Fitting a nanobody to an acidic patch on a DUF4327 protein

A phenylalanine stands out among the glutamates and aspartates on one face of the DUF4327 domain-containing protein from Candidatus Atelocyanobacterium thalassa. That face is the target for a 125-residue nanobody. All structures and binding outcomes here are computed predictions, and none comes from an experiment.

Target sequence: MTKQLTHPMMKFQRKVSLLVESKVLKPSDSIWKLALLYDNEWSYWKKELLDFGFVMQDPVSEVLLVEAWDEE

Starting nanobody: EVQLVESGGGLVQPGGSLRLSCAASGVTLSDYSTGWFRQAPGKGREFVATHTVIGGIDRTNYADSVKGRFTISRDNAGNSVYLQMNSLRAEDTAVYYCLFRRLKPSRRSGESAYWGQGTQVTVSS

Predicted starting complex, target first:
Amino acid sequence: MTKQLTHPMMKFQRKVSLLVESKVLKPSDSIWKLALLYDNEWSYWKKELLDFGFVMQDPVSEVLLVEAWDEE
Amino acid sequence: EVQLVESGGGLVQPGGSLRLSCAASGVTLSDYSTGWFRQAPGKGREFVATHTVIGGIDRTNYADSVKGRFTISRDNAGNSVYLQMNSLRAEDTAVYYCLFRRLKPSRRSGESAYWGQGTQVTVSS
């Protein structure tokens, strides 16, 4: 059995990482700043983040530090 | 049960220093990113500092408003996280909360992030 190839949150995390690398975001910026950068997808990602215990005031760096997204 | 208890707040003059402590029970610190947030009257909760260890490497991040004045640290043996606050200003007045977040967060509610009850810091001349 191979592990799941990519959790959707890993794809989201990758996009956020690219935004930080390109200096569009600072690691200290709050997650809610992403709402300005995500169009009609934000409601989906906001719900996912809330389900995993994030609040919108958390810094973007907290998302980037996640090692694995556990469905259990 | 996971519990976080902040302490070290108080009244201090501008330019003074305080050291906040967050004592954790029921956790192994290496499984968590740790940090400090604050909330001033009439404002939303704002990020202050985080500290984590990934692959044996310490990583810290600070809000621009506190960078160079505040230092986050932790003591894995004592299961505590600290915030050294120097050169305090009136705008640092707030309730300060510590936060522990799992490096492998779970969709199971209430087990991915833990908040303390807060400790009051008042900077007044």
């Amino acid at each position: 059995m191979t592990k799941q190839l990519t959790h959707p949150m890993m794809k989201f995390q990758r996009k956020v990482s690219l935004l930080v690398e390109s200096k569009v975001l600072k690691p200290s910026d709050s997650i809610w700043k992403l709402a300005l950068l995500y169009d009609n997808e934000w409601s989906y990602w906001k719900k996912e983040l809330l389900d995993f215990g994030f609040v919108m005031q958390d810094p973007v760096s907290e998302v980037l530090l996640v090692e694995a997204w556990d469905e259990e | 049960e996971v519990q976080l208890v902040e302490s070290g707040g108080g009244l201090v003059q501008p330019g003074g220093s305080l050291r906040l402590s967050c004592a954790a029970s029921g956790v192994t610190l290496s499984d968590y990113s740790t940090g400090w947030f604050r909330q001033a009257p009439g404002k939303g909760r704002e990020f202050v500092a985080t500290h984590t260890v990934i692959g044996g490497i310490d990583r810290t991040n600070y809000a621009d408003s506190v960078k160079g004045r505040f230092t986050i640290s932790r003591d894995n043996a004592g299961n505590s996280v600290y915030l050294q606050m120097n050169s305090l200003r009136a705008e640092d007045t707030a309730v300060y909360y510590c936060l522990f977040r799992r490096l492998k967060p779970s969709r199971r509610s209430g087990e991915s992030a833990y908040w303390g009850q807060g400790t009051q810091v008042t900077v007044s001349s």

Numbering runs sequentially along each chain, with no antibody scheme. The target's phenylalanine is Phe52, and Pro105 in the binder's CDR3 loop rests against it and the target's Val66 and Trp69. Binder Arg101 forms salt bridges with target Asp58 and Glu62, and binder Arg107 with target Glu48, Asp51 and Glu71. Every swap is made in the binder, and each variant is built on and compared with the current lead, initially this starting design.

Consider Ser33→Lys/Pro105→Lys, which is predicted to worsen binding. In the lead, Ser33 of CDR1 hydrogen-bonds to target Glu62, while Pro105 lies on the hydrophobic patch around target Phe52. The variant has no reliable pose, but extra positive charge apparently cannot make up for replacing these compact side chains.

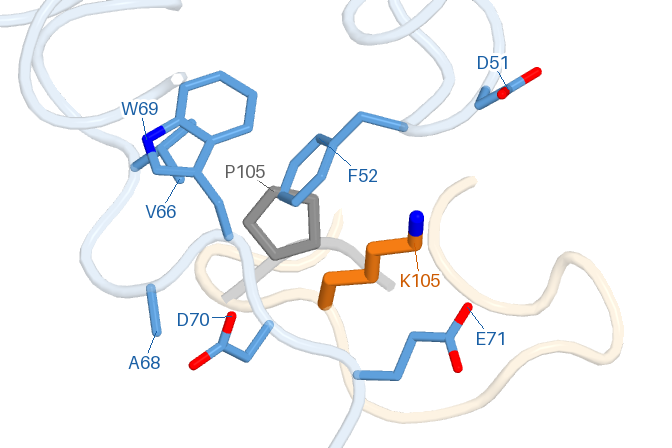
Pro105→Lys near target Phe52, Val66 and Trp69, with the old side chain gray, the new one orange and target residues blue. The close-ups each come from a single predicted structure, whose polar contacts are dashed; some don't hold up in repeat predictions, and the text doesn't count them.

As a result of Leu103→Tyr/Pro105→Ile/Arg108→Gln, predicted affinity decreases. The original residues lie against target Glu67, the Phe52 patch and Glu72, respectively, and their replacements cannot be placed with confidence. Isoleucine is hydrophobic but lacks proline's backbone constraint, which may matter, though any of the swaps could be responsible.

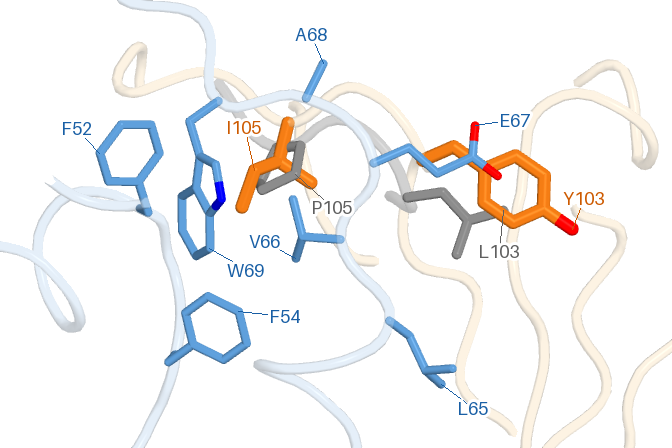
Pro105→Ile and Leu103→Tyr beside target Phe52, Val66, Glu67 and Trp69.

When Ser33→Glu/Leu103→Glu is applied, binding is expected to weaken sharply. Ser33 bonds to target Glu62, and Leu103 runs alongside target Glu67, backbone to backbone. No dependable pose emerges, but each swap puts an acid where the lead meets an acid, so repulsion is a likely cause.

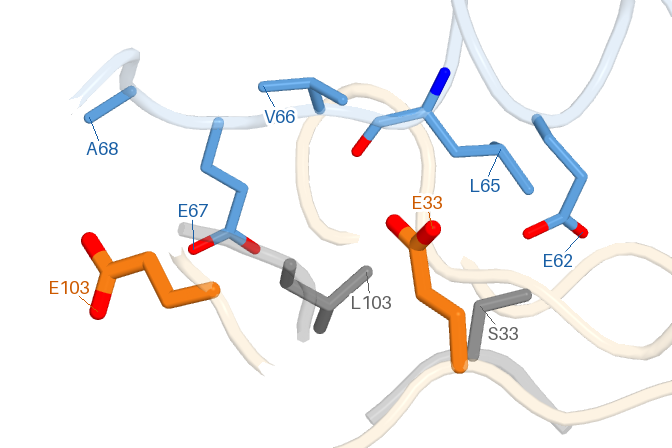
Leu103→Glu and Ser33→Glu laid onto the earlier design's pose, near target Glu62 and Glu67.

Gly55→Asp/Lys104→Leu renders the nanobody a weaker predicted binder. Gly55 in CDR2 has no steady partner, whereas Lys104 leans on target Glu67 and Ala68. The new arrangement is uncertain, although adding an acid and removing a base both plausibly work against so negative a surface.

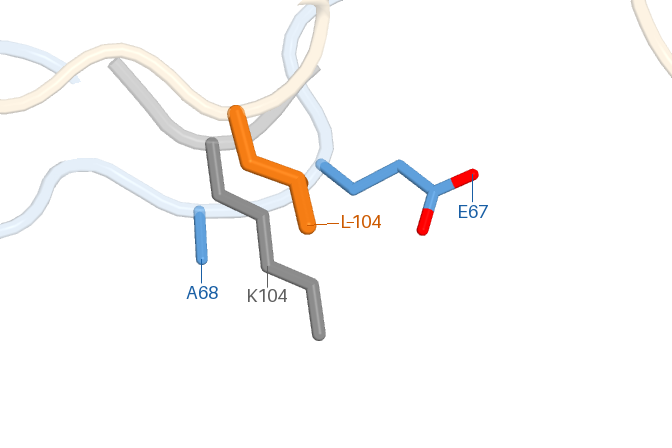
Lys104→Leu beside target Glu67 and Ala68.

Variant Ser33→Asn/Arg59→Leu/Arg107→Lys is predicted to lower affinity. In the lead, Ser33 bonds to target Glu62, Arg59 only grazes target Leu65, and Arg107 covers target Phe52 while pairing with the surrounding acids. Lysine keeps the charge but lacks arginine's broad, flat hydrogen-bonding group. Without a trustworthy pose, that is only one possible explanation.

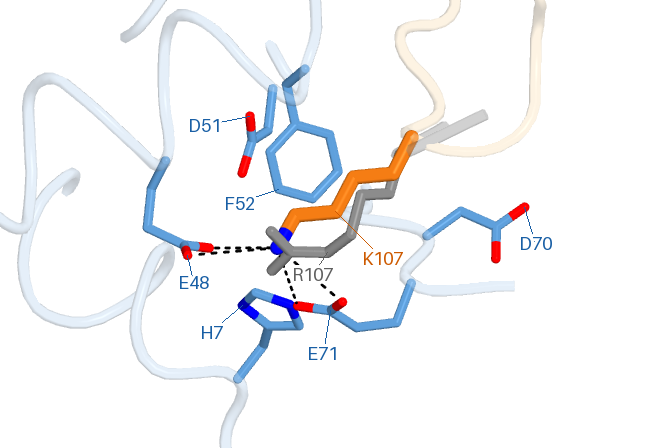
Arg107→Lys among target Glu48, Asp51, Phe52 and Glu71.

Consider Thr50→Asn, which worsens modelled binding. Thr50 in CDR2 sits against target Glu62, and asparagine trades its branched shape for a more polar amide. The loss belongs to this swap in this background, but the variant's position is too uncertain to show why.

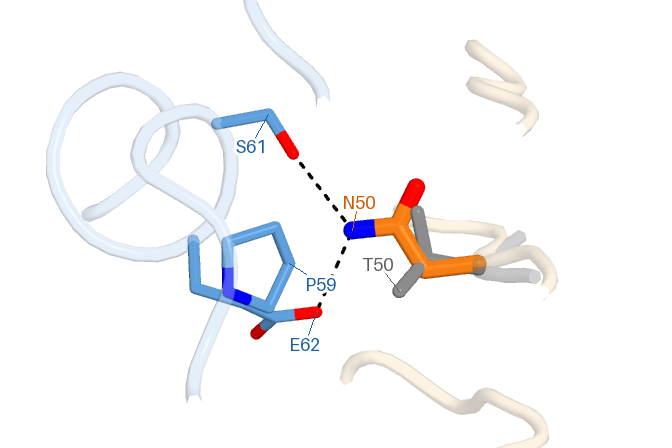
Thr50→Asn near target Pro59, Ser61 and Glu62.

With Arg101→Gly/Leu103→Ile, computed affinity falls steeply. Besides its salt bridges, Arg101 touches target Phe54 and hydrogen-bonds to the backbone of target Gly53. Glycine has no side chain to do that work, which seems more serious than reshaping the leucine beside target Glu67, though no reliable pose confirms it.

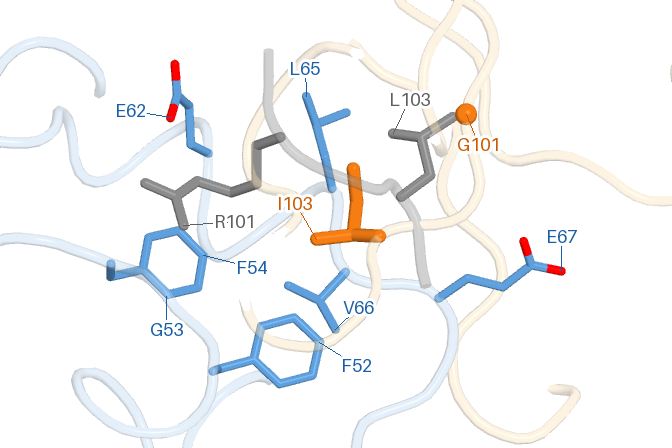
Leu103→Ile and Arg101→Gly with target Gly53, Phe54, Glu62 and Glu67.

When Arg59→Trp/Lys104→Arg is applied, binding is predicted to strengthen. Lys104 simply rests against target Glu67, but Arg104 forms a salt bridge with it and still touches target Ala68. Trp59 gives up a faint contact with target Leu65 and finds no steady replacement. Arginine's longer reach is therefore the likelier source of the gain, and both swaps enter the current lead.

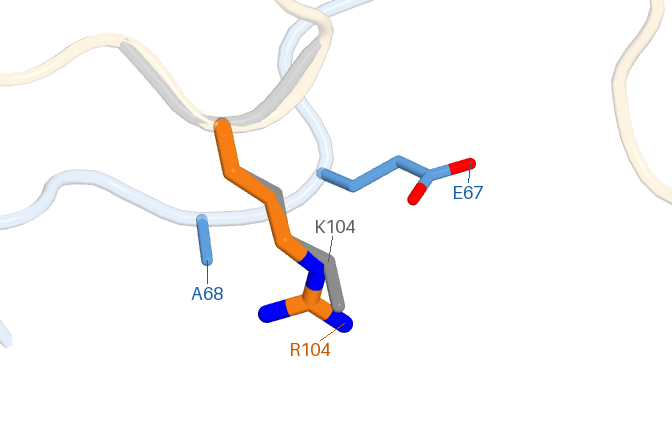
Lys104→Arg beside target Glu67 and Ala68.

Ser106→Asp/Ser112→Ala makes the nanobody a far weaker predicted binder. Ser106 touches target Asp70 and hydrogen-bonds to the backbone of target Glu72, while Ser112 just brushes target Phe52. The variant cannot be placed reliably, but an aspartate would probably be repelled by the target's acidic tail.

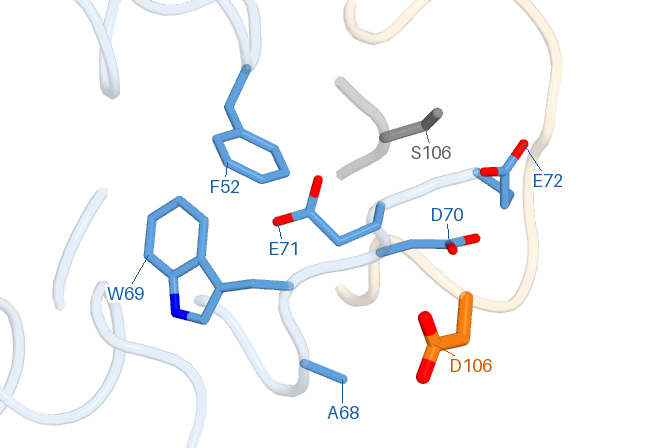
Ser106→Asp laid onto the earlier design's pose, near target Asp70, Glu71 and Glu72.

Variant Arg101→Ser/Pro105→His/Arg107→Gly is computed to be strongly affinity-lowering. It removes the arginines that pair with the acids around target Glu62 and Asp51, along with the proline on the hydrophobic patch. No convincing pose remains, and the cost cannot be divided among the swaps.

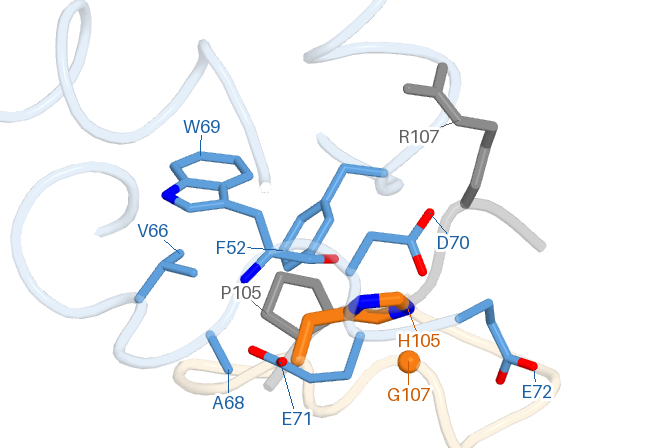
Pro105→His and Arg107→Gly near target Phe52, Trp69 and Glu71.

As a result of Ile54→Asn, predicted affinity increases. Isoleucine at this CDR2 position only packs against target Leu65, while asparagine keeps that contact and adds a hydrogen bond to the leucine's backbone. The bond plausibly explains the gain, even as binder Arg107 loses its packing against target Glu71. A hydrophobic residue still offers polar backbone atoms. Asn54 is carried forward.

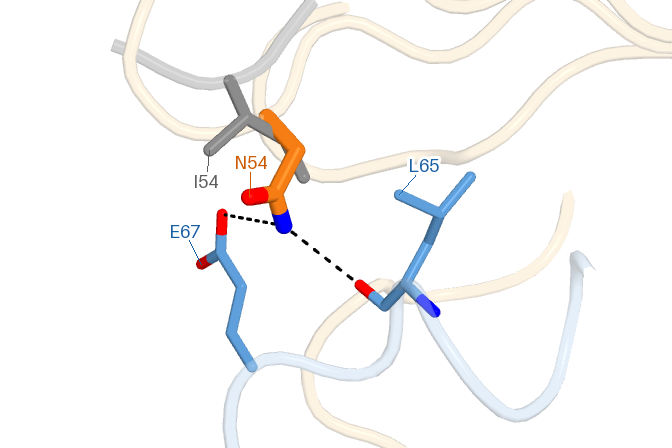
Ile54→Asn beside target Leu65 and Glu67.

Consider Leu103→Ile/Ser112→Asn, which improves modelled binding. Ile103 preserves leucine's packing and backbone bond with target Glu67. Where serine hardly reaches target Phe52, Asn112 rests on it and hydrogen-bonds to its backbone. Binder Ser109 also gains bonds to the backbone of target Glu72, and binder Arg107 settles against target Glu71 again. The contacts point toward Asn112, though isoleucine could help shape the loop. Both join the current lead.

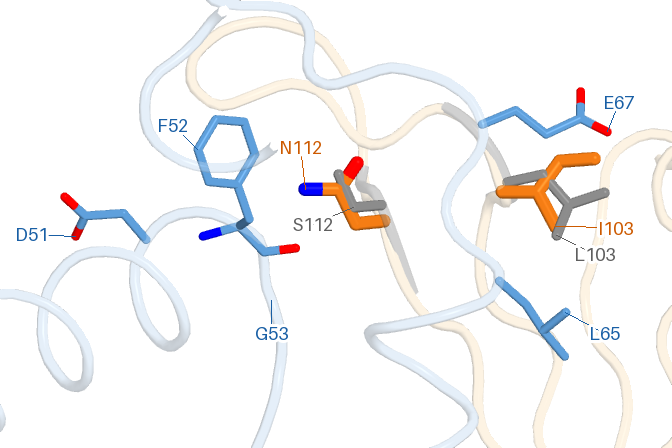
Leu103→Ile and Ser112→Asn with target Phe52, Gly53 and Glu67.

When Val53→Ile/Arg101→Leu/Ile103→Thr is applied, binding is expected to weaken greatly. Val53 only skims target Glu67, against which Ile103 packs, and the new contacts are unresolved. Leucine cannot reproduce Arg101's salt bridges to target Asp58 and Glu62. This fits the other steep losses involving that arginine, although none isolates it.

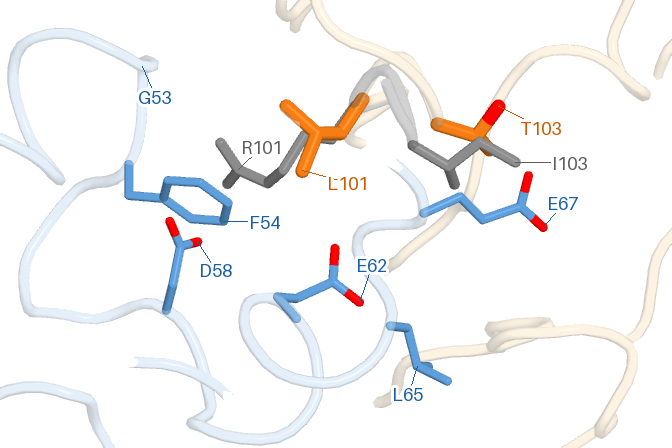
Arg101→Leu and Ile103→Thr laid onto the earlier design's pose, near target Asp58, Glu62 and Glu67.

Ser33→Asn leaves the binder far less potent in the prediction. Serine's hydrogen bond to target Glu62 gives way to a glancing touch on target Leu65. Binder Phe37 gains contact with target Pro59, but binder Thr50 leaves target Glu62, and binder Asn54 and Ser109 lose bonds to the target's backbone. Such scattered changes suggest that the larger side chain disturbs how the nanobody sits.

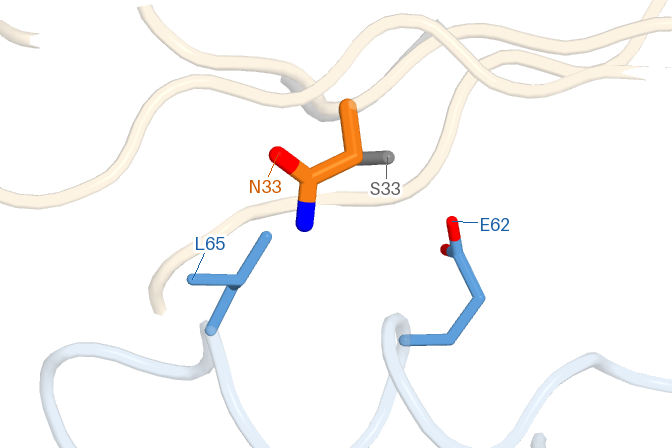
Ser33→Asn near target Glu62 and Leu65.

Variant Thr50→Asn/Trp59→Arg/Arg108→Lys is predicted to enhance affinity. Where threonine merely touches target Glu62, Asn50 hydrogen-bonds to target Ser61 and Glu62 and meets Leu65. The restored Arg59 lies against that same leucine, as Trp59 does by this stage, and Lys108 touches target Glu71 as well as Glu72. Binder Ile103 gains a backbone bond to target Ala68, while binder Ser33 and Asn54 lose their hydrogen bonds.

All three swaps pass into the current lead. Since Thr50→Asn alone lowers predicted affinity in the starting design, either its value depends on its neighbours or the accompanying swaps outweigh its cost.

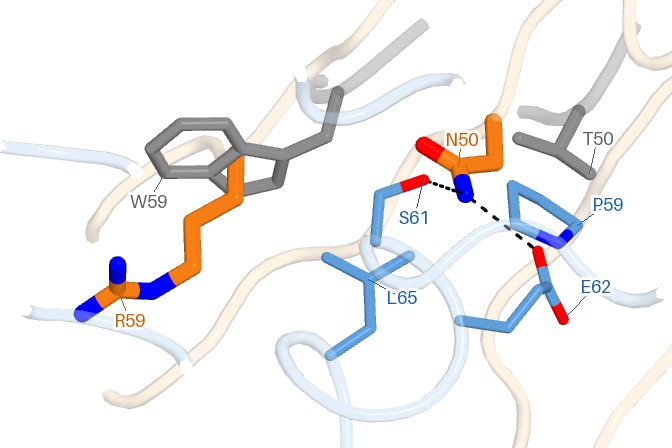
Thr50→Asn and Trp59→Arg near target Ser61, Glu62 and Leu65.

Consider Pro105→Lys/Ser106→Val, which greatly worsens predicted binding. Lys105 still reaches target Phe52 and Trp69 and touches Asp51 and Glu71, but forms no salt bridge. It loses target Val66, and its backbone bond shifts from target Asp70 to Ala68. Val106 gives up serine's bond to target Glu72, and binder Arg107 loses its bridge to target Glu48. The loop appears to slip out of register.

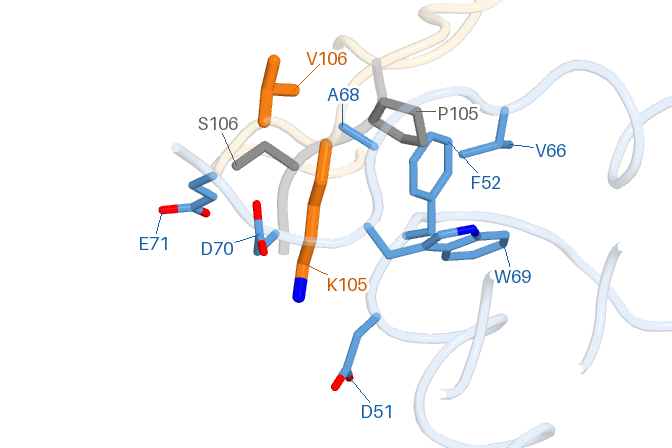
Pro105→Lys and Ser106→Val among target Phe52, Val66, Ala68, Trp69 and Asp70.

As a result of Asn54→Asp/Pro105→Asp, computed affinity drops sharply. A neutral contact with target Glu67 becomes a close approach of like charges. Asp105 loses proline's contacts with target Val66 and Trp69, and the backbone bond again moves to target Ala68. Farther away, binder Asp64 loses its salt bridge to target Lys26. Repulsion and poorer packing probably both contribute.

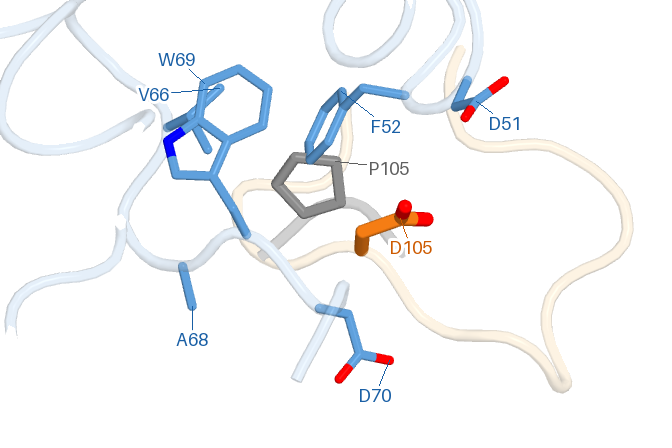
Pro105→Asp near target Phe52, Val66, Ala68, Trp69 and Asp70.

When Arg104→Gln/Asn112→Val is applied, modelled binding weakens. Gln104 stays against target Ala68 but loses the salt bridge to target Glu67. Val112 touches target Gly53 instead of bonding to the backbone of target Phe52, and binder Ser109 loses its backbone pairing with target Glu72. Simple packing seems a poor substitute for these polar links.

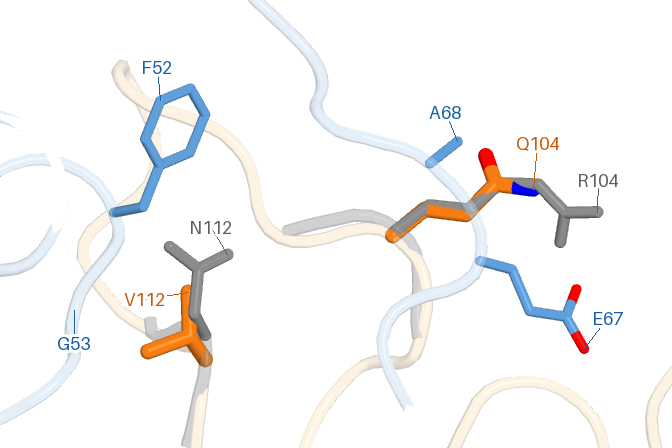
Arg104→Gln and Asn112→Val with target Phe52, Gly53, Glu67 and Ala68.

Asn50→Lys renders the nanobody a much weaker predicted binder. Lysine gains a salt bridge to target Glu62 but sacrifices asparagine's hydrogen bonds to target Ser61 and Glu62 and its contact with Leu65. Binder Ser33, Phe47 and Asn61 also lose packing. The charge suits the site, so the trouble may be a side chain too long for the space.

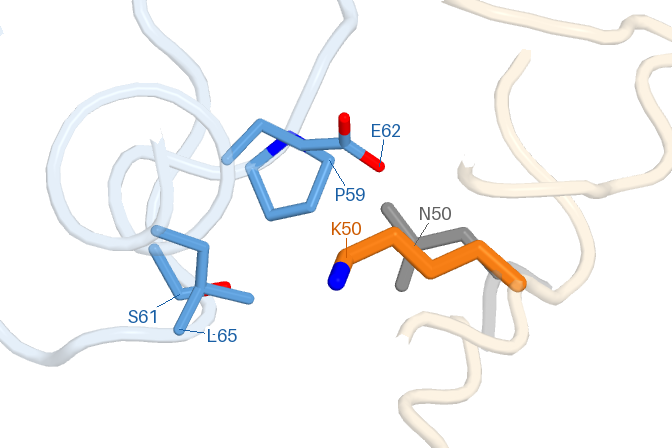
Asn50→Lys near target Ser61, Glu62 and Leu65, with the old binder laid onto the new pose.

The best design overall carries Thr50→Asn/Ile54→Asn/Leu103→Ile/Lys104→Arg/Arg108→Lys/Ser112→Asn, with position 59 back at its original arginine. Its interface is modelled with confidence, and it is predicted to bind far better than the start.

Final sequence: EVQLVESGGGLVQPGGSLRLSCAASGVTLSDYSTGWFRQAPGKGREFVANHTVNGGIDRTNYADSVKGRFTISRDNAGNSVYLQMNSLRAEDTAVYYCLFRRIRPSRKSGENAYWGQGTQVTVSS

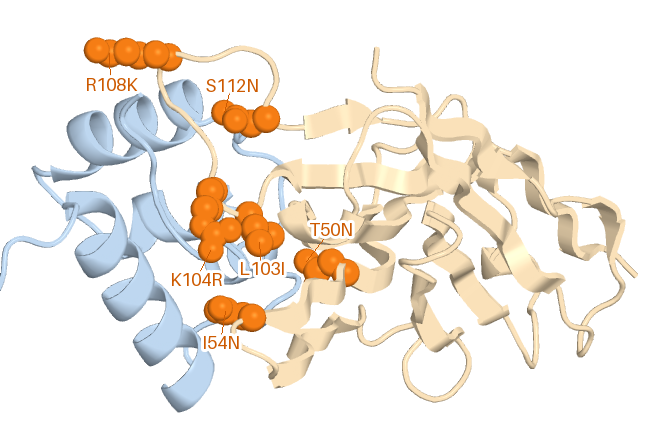
The whole final complex, with the target pale blue, the binder pale orange and side chains that differ from the start as orange spheres.

For this target, the predictions favor a CDR3 that combines well-placed arginines with backbone pairing along the target's tail. Binder Arg101 meets target Asp58 and Glu62, Arg104 meets target Glu67, and Arg107 meets target Glu48, Asp51 and Glu71. Between them, binder Ile103 pairs with the target's backbone and Pro105 fits the patch of target Phe52, Val66 and Trp69. Support for these positions comes from contacts and combined swaps, so their individual worth is inferred.

Around that core, the predictions favor compact, neutral polar side chains on the binder: serine at 33 and 106, asparagine at 54 and 112, and asparagine at 50 in its final surroundings. In the framework, binder Phe37 and Phe47 cover target Pro59, and binder Asp64 pairs with target Lys26. The changes to avoid are acids facing the target's acids, larger residues at 33, and replacements for Pro105 or the salt-bridging arginines. Even on this acidic surface, positive charge is predicted to help only where the side chain also fits.